# A nanobody interface on an ABM domain-containing protein

A loop glutamate, hydrogen-bonded by a cluster of CDR2 side chains, marked the modelled nanobody site on this ABM domain-containing protein from Comamonadaceae. All structures and binding effects described here came from computation rather than measurement.

Target sequence: MRAVMVRYRVKPEMAAENERLVRAVYAELQAVKPAGLSYQTHKLADGVSFVHVAMYGDGVLESPLPGLTAFKAFTADIKARCDELPVTQELQPIGFFSSLS

Starting nanobody: QVQLVESGGGSVQAGGSLRLSCAASGYTSSIRAMGWFRQAPGKEREGVAALSTRSGNPYYADSVKGRFTVSLDNAKNTVYLQMNSLKPEDTALYYCAAQGYILFDYLEDVFYKYWGQGTQVTVSA

Modelled complex:
């Protein structure tokens, strides 16, 4: 299993638009339900910083995210929305648990 | 560490062809993506063509689709960009880039860690 984290900060006037674009990604994910992906996005308490974590199952060669129309829309102008550009970090998964309902 | 060296740039008339090469060295077994980006004077750097080194799936900007082909020679750790039907608008400094992570967007330069110094392509009318 492999994991990647992305963190960035958007311009304050772009926070609502960034969140709208991200919510469209999640709407498409609910429809497509791509295999081998665990994905989550969080907005930090400052209202303008975002963290995305993706986890990929064993045997997944590439992310299904770039194939999504809404994901392409989300990434297309990401640099123009940011005060701090995306920083990507590979993560080593050491545990996963969820019982949220 | 990964080091990237581009070659094959030059001048050509409109309608012509060029083939760019990018040789990777160092810790190349970690590479999962390689791609080509370009920057014209006064413009932002833009993605041109890229591929996954694991699946071989290519990705192209709409402006080059059908004219450019990206390919990989795994034995040489070298990615190529075959550029056909060149237009003056293709004039730019072309950069090779690589990344060791599974990418979210193969044509977005912020997701690439390793970069070459660039090779100039000039297309005259």
């Amino acid at each position: 299993m492999r994991a990647v984290m992305v963190r960035y900060r958007v311009k304050p006037e772009m926070a609502a638009e960034n969140e709208r674009l991200v919510r469209a990604v999640y709407a498409e994910l609910q429809a497509v339900k791509p295999a081998g992906l665990s994905y989550q996005t969080h907005k930090l308490a400052d209202g303008v910083s975002f963290v995305h974590v993706a986890m990929y199952g064993d045997g997944v060669l590439e992310s299904p995210l770039p194939g999504l129309t809404a994901f392409k829309a989300f990434t297309a102008d990401i640099k123009a929305r940011c005060d701090e550009l995306p920083v990507t970090q590979e993560l080593q998964p050491i545990g996963f648990f969820s019982s949220l309902s | 560490q990964v080091q990237l060296v581009e070659s094959g740039g030059g001048s050509v008339q409109a309608g012509g062809s060029l083939r760019l090469s990018c040789a990777a060295s160092g810790y190349t077994s970690s590479i999962r993506a390689m791609g080509w980006f370009r920057q014209a004077p006064g413009k932002e750097r833009e993605g041109v063509a890229a591929l996954s080194t694991r699946s071989g799936n290519p990705y192209y900007a709409d402006s080059v689709k059908g004219r450019f082909t990206v390919s990989l020679d795994n034995a040489k750790n070298t990615v190529y960009l075959q550029m056909n039907s060149l237009k003056p608008e293709d004039t730019a400094l072309y950069y090779c880039a690589a990344q060791g992570y599974i990418l979210f967007d193969y044509l977005e330069d912020v997701f690439y860690k390793y970069w070459g110094q660039g090779t100039q392509v000039t297309v005259s009318a």

Numbering ran sequentially along each chain, without an antibody scheme. The glutamate was target E62, and beside it the binder's CDR3 lay across strands and helices. Each mutant was built on and compared with the incumbent, the best design up to that point. Mutated residues always belong to the binder, and the partners they touch to the target.

## The CDR3 surface and target R2

I102→L altered a CDR3 residue lying against target R2, Y56, E62 and S63. The predicted binding call was no change. Leucine kept these partners except R2, suggesting that nonpolar contact with the arginine mattered little.

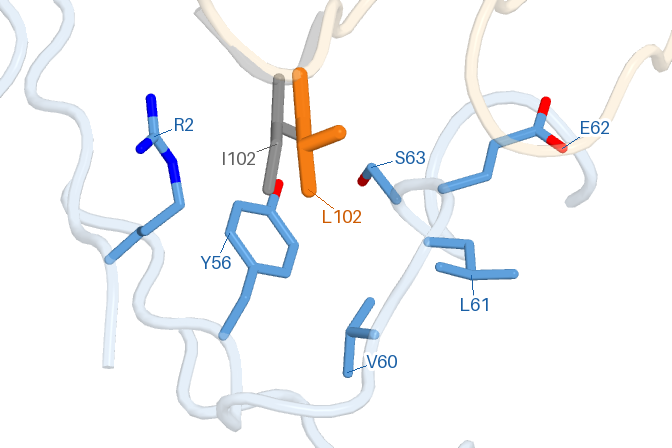
I102→L beside target R2, Y56, E62 and S63, with the old side chain gray, the new one orange and target residues blue. Here and below, any dashes link polar atoms that lie close in one sampled model; some don't hold up in repeat predictions, and the text doesn't count them.

D105→N and V110→I changed a hydrogen-bond partner of target T75 and a neighbor of K79 and P86, respectively. Together they were predicted to be neutral for binding. Asparagine retained the hydrogen bond and isoleucine the same neighbors, consistent with conservative replacement.

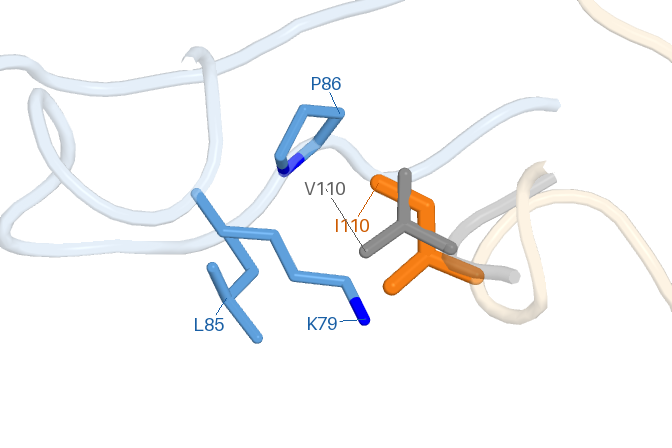
V110→I with target K79, L85 and P86.

I102→K put a positive charge where isoleucine had met target R2 and Y56. The modelled consequence was weakened binding. No reliable bound arrangement emerged, so contacts could not be assigned, although repulsion from R2 was a plausible cause.

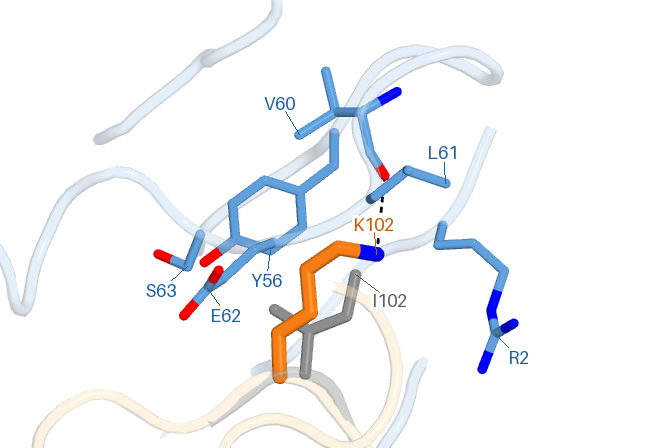
I102→K with target R2, Y56, E62 and S63.

R32→E reversed a CDR1 charge close to target R2, while F111→Y changed a ring grazing V6, P86 and T88. Computationally, this mutant bound comparably to the incumbent. E32 formed a salt bridge with R2 and Y111 remained peripheral, but binder R54 now approached R2, perhaps exchanging one repulsion for another.

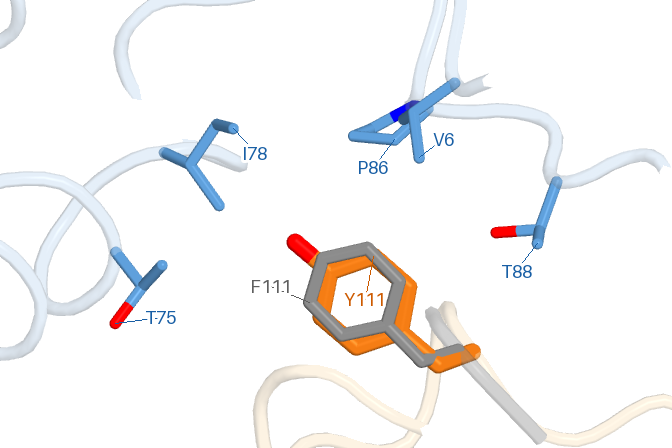
F111→Y with target V6, T75, I78, P86 and T88.

Y106→F removed the hydroxyl from a ring resting on target P66. Per the model, this probably did not alter affinity. Phenylalanine left P66 and only brushed E62, so neither the hydroxyl nor the proline contact appeared essential in this background.

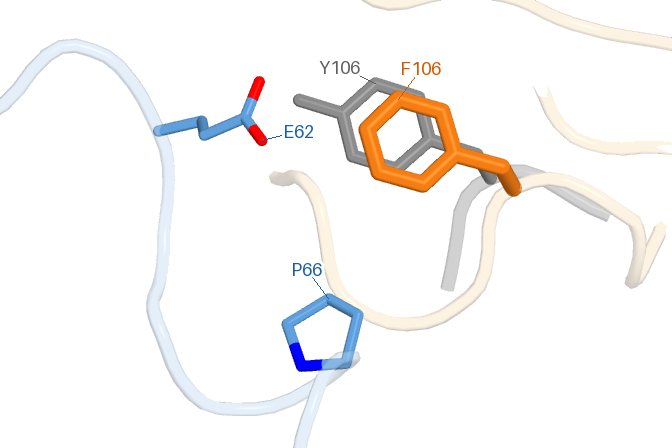
Y106→F with target E62 and P66.

D105→T replaced the aspartate hydrogen-bonded to target T75. The computed call was again no change. Threonine touched T75 without that bond, implying that a small polar residue sufficed.

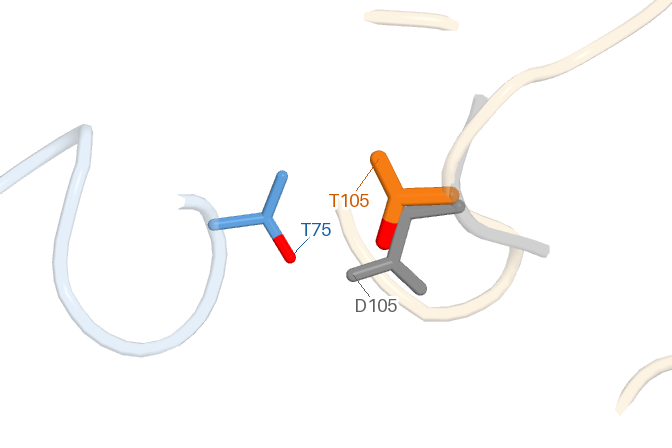
D105→T with target T75.

## The E62 loop and neighboring strands

S55→T added a methyl group to a CDR2 serine that touched target L61 and hydrogen-bonded to E62. It was predicted to benefit binding, and this mutant became the incumbent. Threonine kept both interactions and also nestled against E62, probably fitting the loop more closely without sacrificing the hydroxyl.

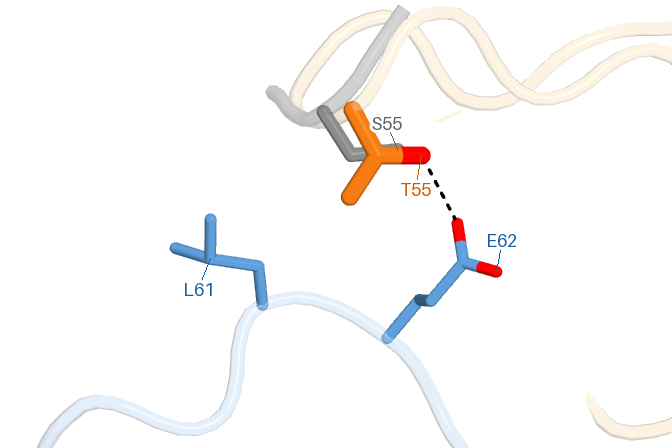
S55→T with target L61 and E62.

Y101→F altered a ring lying along target T88, Q89 and E90, and F104→L one seated among V4, V6, A54, L65 and F71. The predicted consequence was preserved binding. F101 kept its partners, whereas L104 retained substantial contact only with F71. The contacts did not explain why this loss was tolerated.

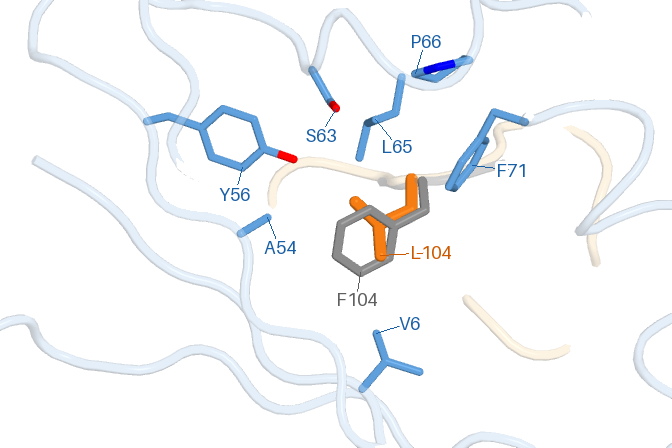
F104→L with target V6, A54, L65 and F71.

Y101→F was then made alone, at the same T88–E90 stretch of the target. Computationally, the mutant bound about as well as the incumbent. The ring kept T88 and E90 and exchanged Q89 for V4, suggesting a dispensable hydroxyl.

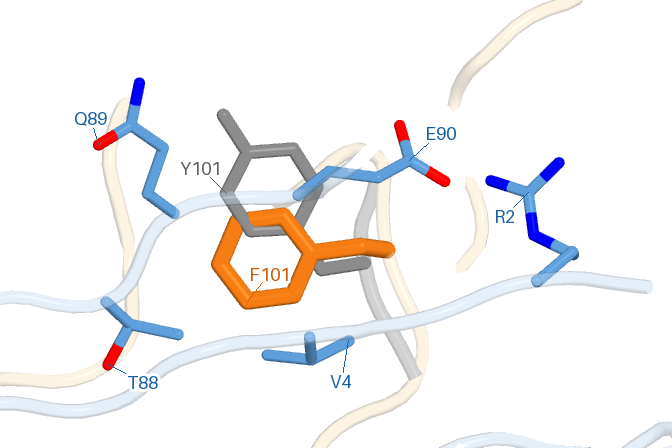
Y101→F with target V4, T88, Q89 and E90.

S52→R lengthened a CDR2 residue at the fringe of target E62, and Y101→L removed the ring along T88–E90. Per the model, the pair probably lowered affinity. L101 kept T88 and E90, and R52 formed a salt bridge with E62, but binder Y59 lost its hydrogen bond to E62 and binder T55 left L61. Arginine may have crowded the loop's existing partners, though it was not tested alone.

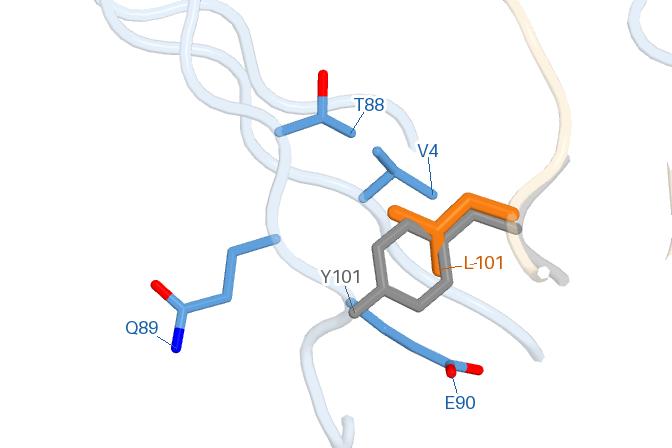
Y101→L with target V4, T88, Q89 and E90.

Y59→W and D109→L replaced a hydrogen-bond donor to target E62 and a salt-bridge partner of K79, respectively. The predicted binding call was a loss. W59 lay against P66 instead, and L109 scarcely reached K79. Either missing polar interaction could have been responsible.

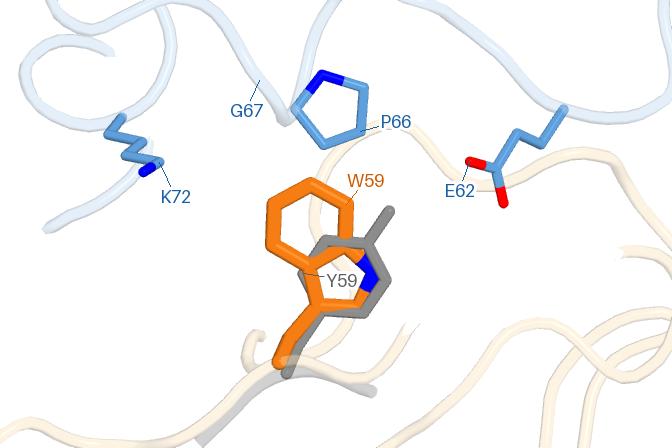
Y59→W with target E62, P66, G67 and K72.

## The pocket between strands and helices

F104→W enlarged the ring seated among target V4, V6, A54, L65 and F71. It was predicted to be beneficial and was carried forward with T55. Tryptophan gave up V4 but reached Y39 and H52 and hydrogen-bonded to Y56. Since leucine had been tolerated here, the advantage probably came from indole's particular reach and NH donor, rather than from a simple dependence on size.

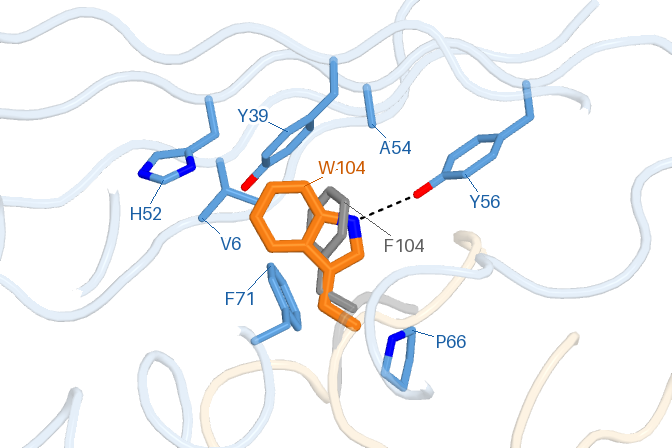
F104→W with target V6, Y39, H52, A54, Y56 and F71.

Y101→L, along target T88–E90, was paired with Y112→W, at a position lacking persistent target contact. The modelled consequence was strengthened binding, and both mutations entered the incumbent. L101 kept the tyrosine's partners and W112 made no lasting contact, while binder R32 gained a hydrogen bond to the target L61 backbone and binder W104 reached V4. An indirect adjustment of the loops was possible, but neither mutation could be credited individually.

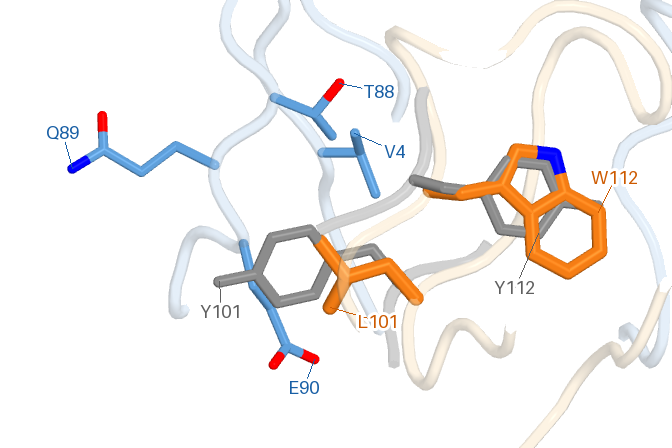
Y101→L and Y112→W with target V4, T88, Q89 and E90.

## The pocket rim at T75 and P66

D105→N, now alone, removed the charge from the residue hydrogen-bonded to target T75. Computationally, the mutant bound comparably to the incumbent. Asparagine preserved the bond and the close contact, indicating that the charge was probably unnecessary.

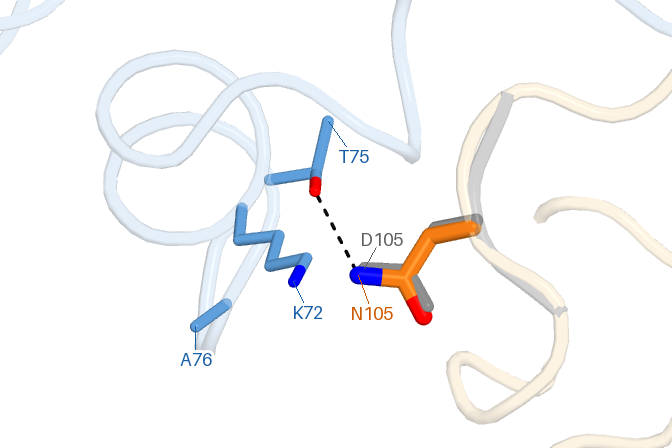
D105→N with target K72, T75 and A76.

W104→F reverted the pocket residue hydrogen-bonded to target Y56, and D105→F replaced the polar partner of T75. Per the model, the combination probably lowered affinity sharply. F104 retained only V6, L65 and F71, and F105 touched T75 without a hydrogen bond. The reversion presumably surrendered the earlier gain, but the two contributions could not be separated.

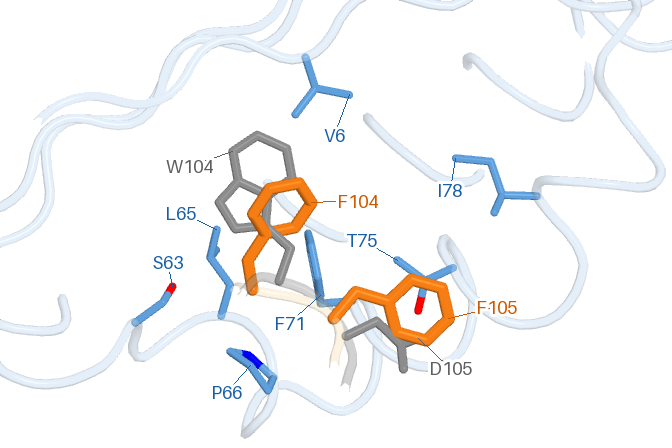
W104→F and D105→F with target V6, L65, F71 and T75.

D105→Y placed a ring at the T75 contact while leaving binder W104 intact. The predicted call was a large loss. Tyrosine touched T75 without hydrogen bonding, and binder F111 lost its contact with T75. Because threonine had dispensed with the bond harmlessly, aromatic bulk against this helix was the likelier problem.

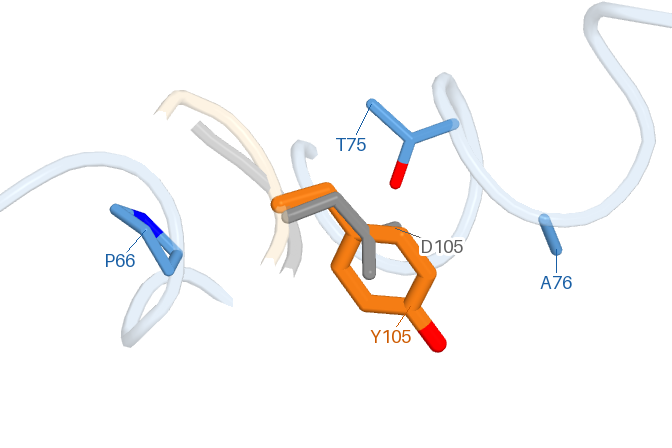
D105→Y with target P66, T75 and A76.

Y106→K replaced a tyrosine that, in this incumbent, hydrogen-bonded to target E62. It was predicted to be strongly detrimental. Lysine found no stable partner, and the hydrogen bonds from binder W104 to Y56 and binder R32 to L61 disappeared, although others formed. Given the earlier tolerance of phenylalanine, the ring may have helped to position CDR3.

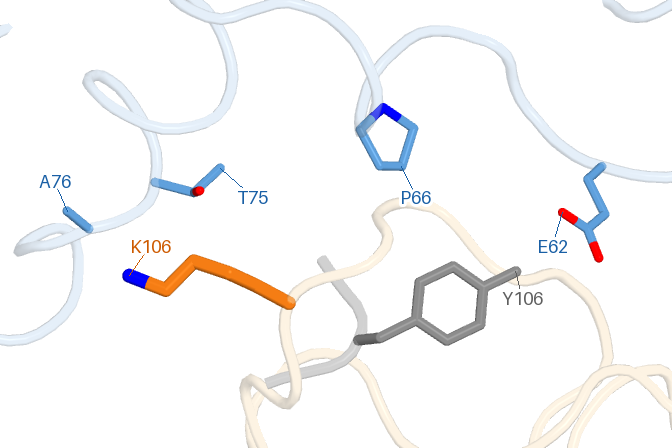
Y106→K with target E62, P66, T75 and A76.

## The E62 loop and target R2

S52→R and T55→W enlarged two residues touching target E62, the threonine also hydrogen-bonding to it and contacting L61. The modelled consequence was greatly weakened binding. R52 touched E62 without a salt bridge, W55 kept only L61, and binder N57 also lost its hydrogen bond to E62. Crowding of the loop was likely, although neither mutation was isolated.

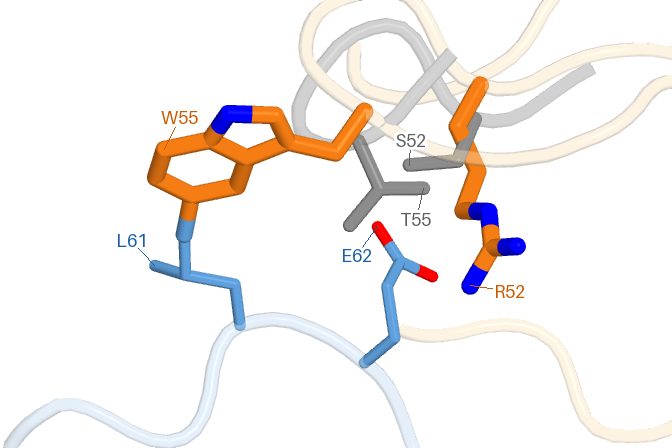
T55→W and S52→R with target L61 and E62.

I102→D introduced a negative charge against target R2, Y56 and S63, while L103→V shortened a residue skimming S63 and P66. Computationally, this mutant bound more favorably than the incumbent and replaced it. D102 formed a salt bridge with R2 and retained Y56 and S63, whereas V103 stayed marginal. Charge complementarity would fit the neutral leucine and unfavorable lysine results at position 102, though a contribution from V103 was not excluded.

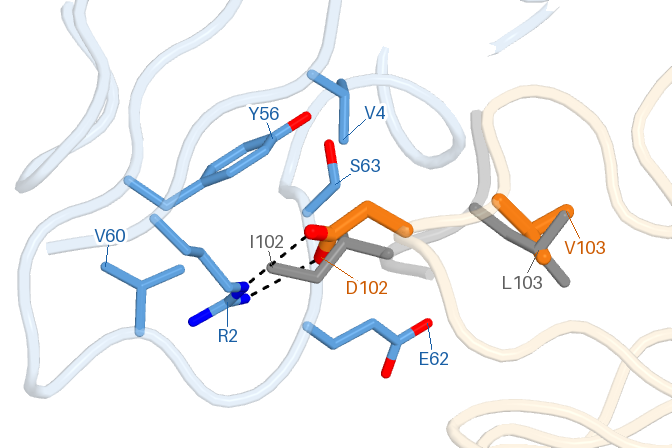
I102→D and L103→V with target R2, Y56, E62 and S63.

## The assembled interface

The best design overall carried S55→T, Y101→L, I102→D, L103→V, F104→W and Y112→W. It was predicted to bind far better than the starting nanobody, with a confidently modelled interface.

Final nanobody: QVQLVESGGGSVQAGGSLRLSCAASGYTSSIRAMGWFRQAPGKEREGVAALSTRTGNPYYADSVKGRFTVSLDNAKNTVYLQMNSLKPEDTALYYCAAQGLDVWDYLEDVFWKYWGQGTQVTVSA

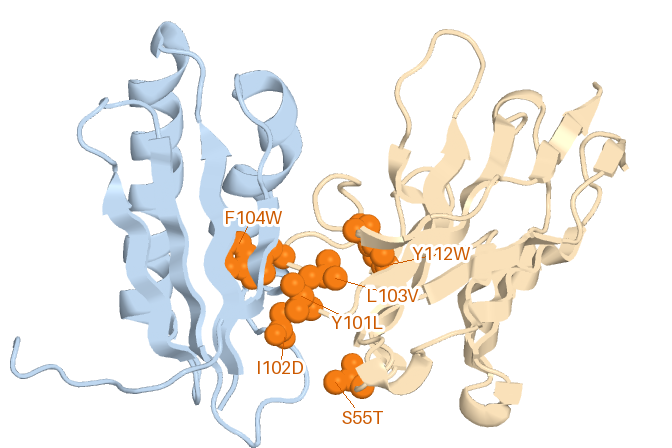
The final complex, with the target pale blue, the binder pale orange and side chains differing from the start as orange spheres.

The predictions favored tryptophan at binder position 104, filling the largely hydrophobic target pocket and hydrogen-bonding to Y56. Around target L61 and E62, they favored a small S52 and hydrogen-bond donors at T55, N57 and Y59. Aspartates at binder positions 102 and 109 complemented target R2 and K79, although support for both came from paired mutations.

The supporting binder positions suited a small polar residue at 105, an aromatic ring at 106 and an aliphatic residue at 110. Position 101 accepted a ring or leucine, the latter retained together with W112. The predictions argued against lysine at 102 or 106, aromatic bulk at 105, and combinations that enlarged CDR2 side chains at the expense of hydrogen bonds to target E62.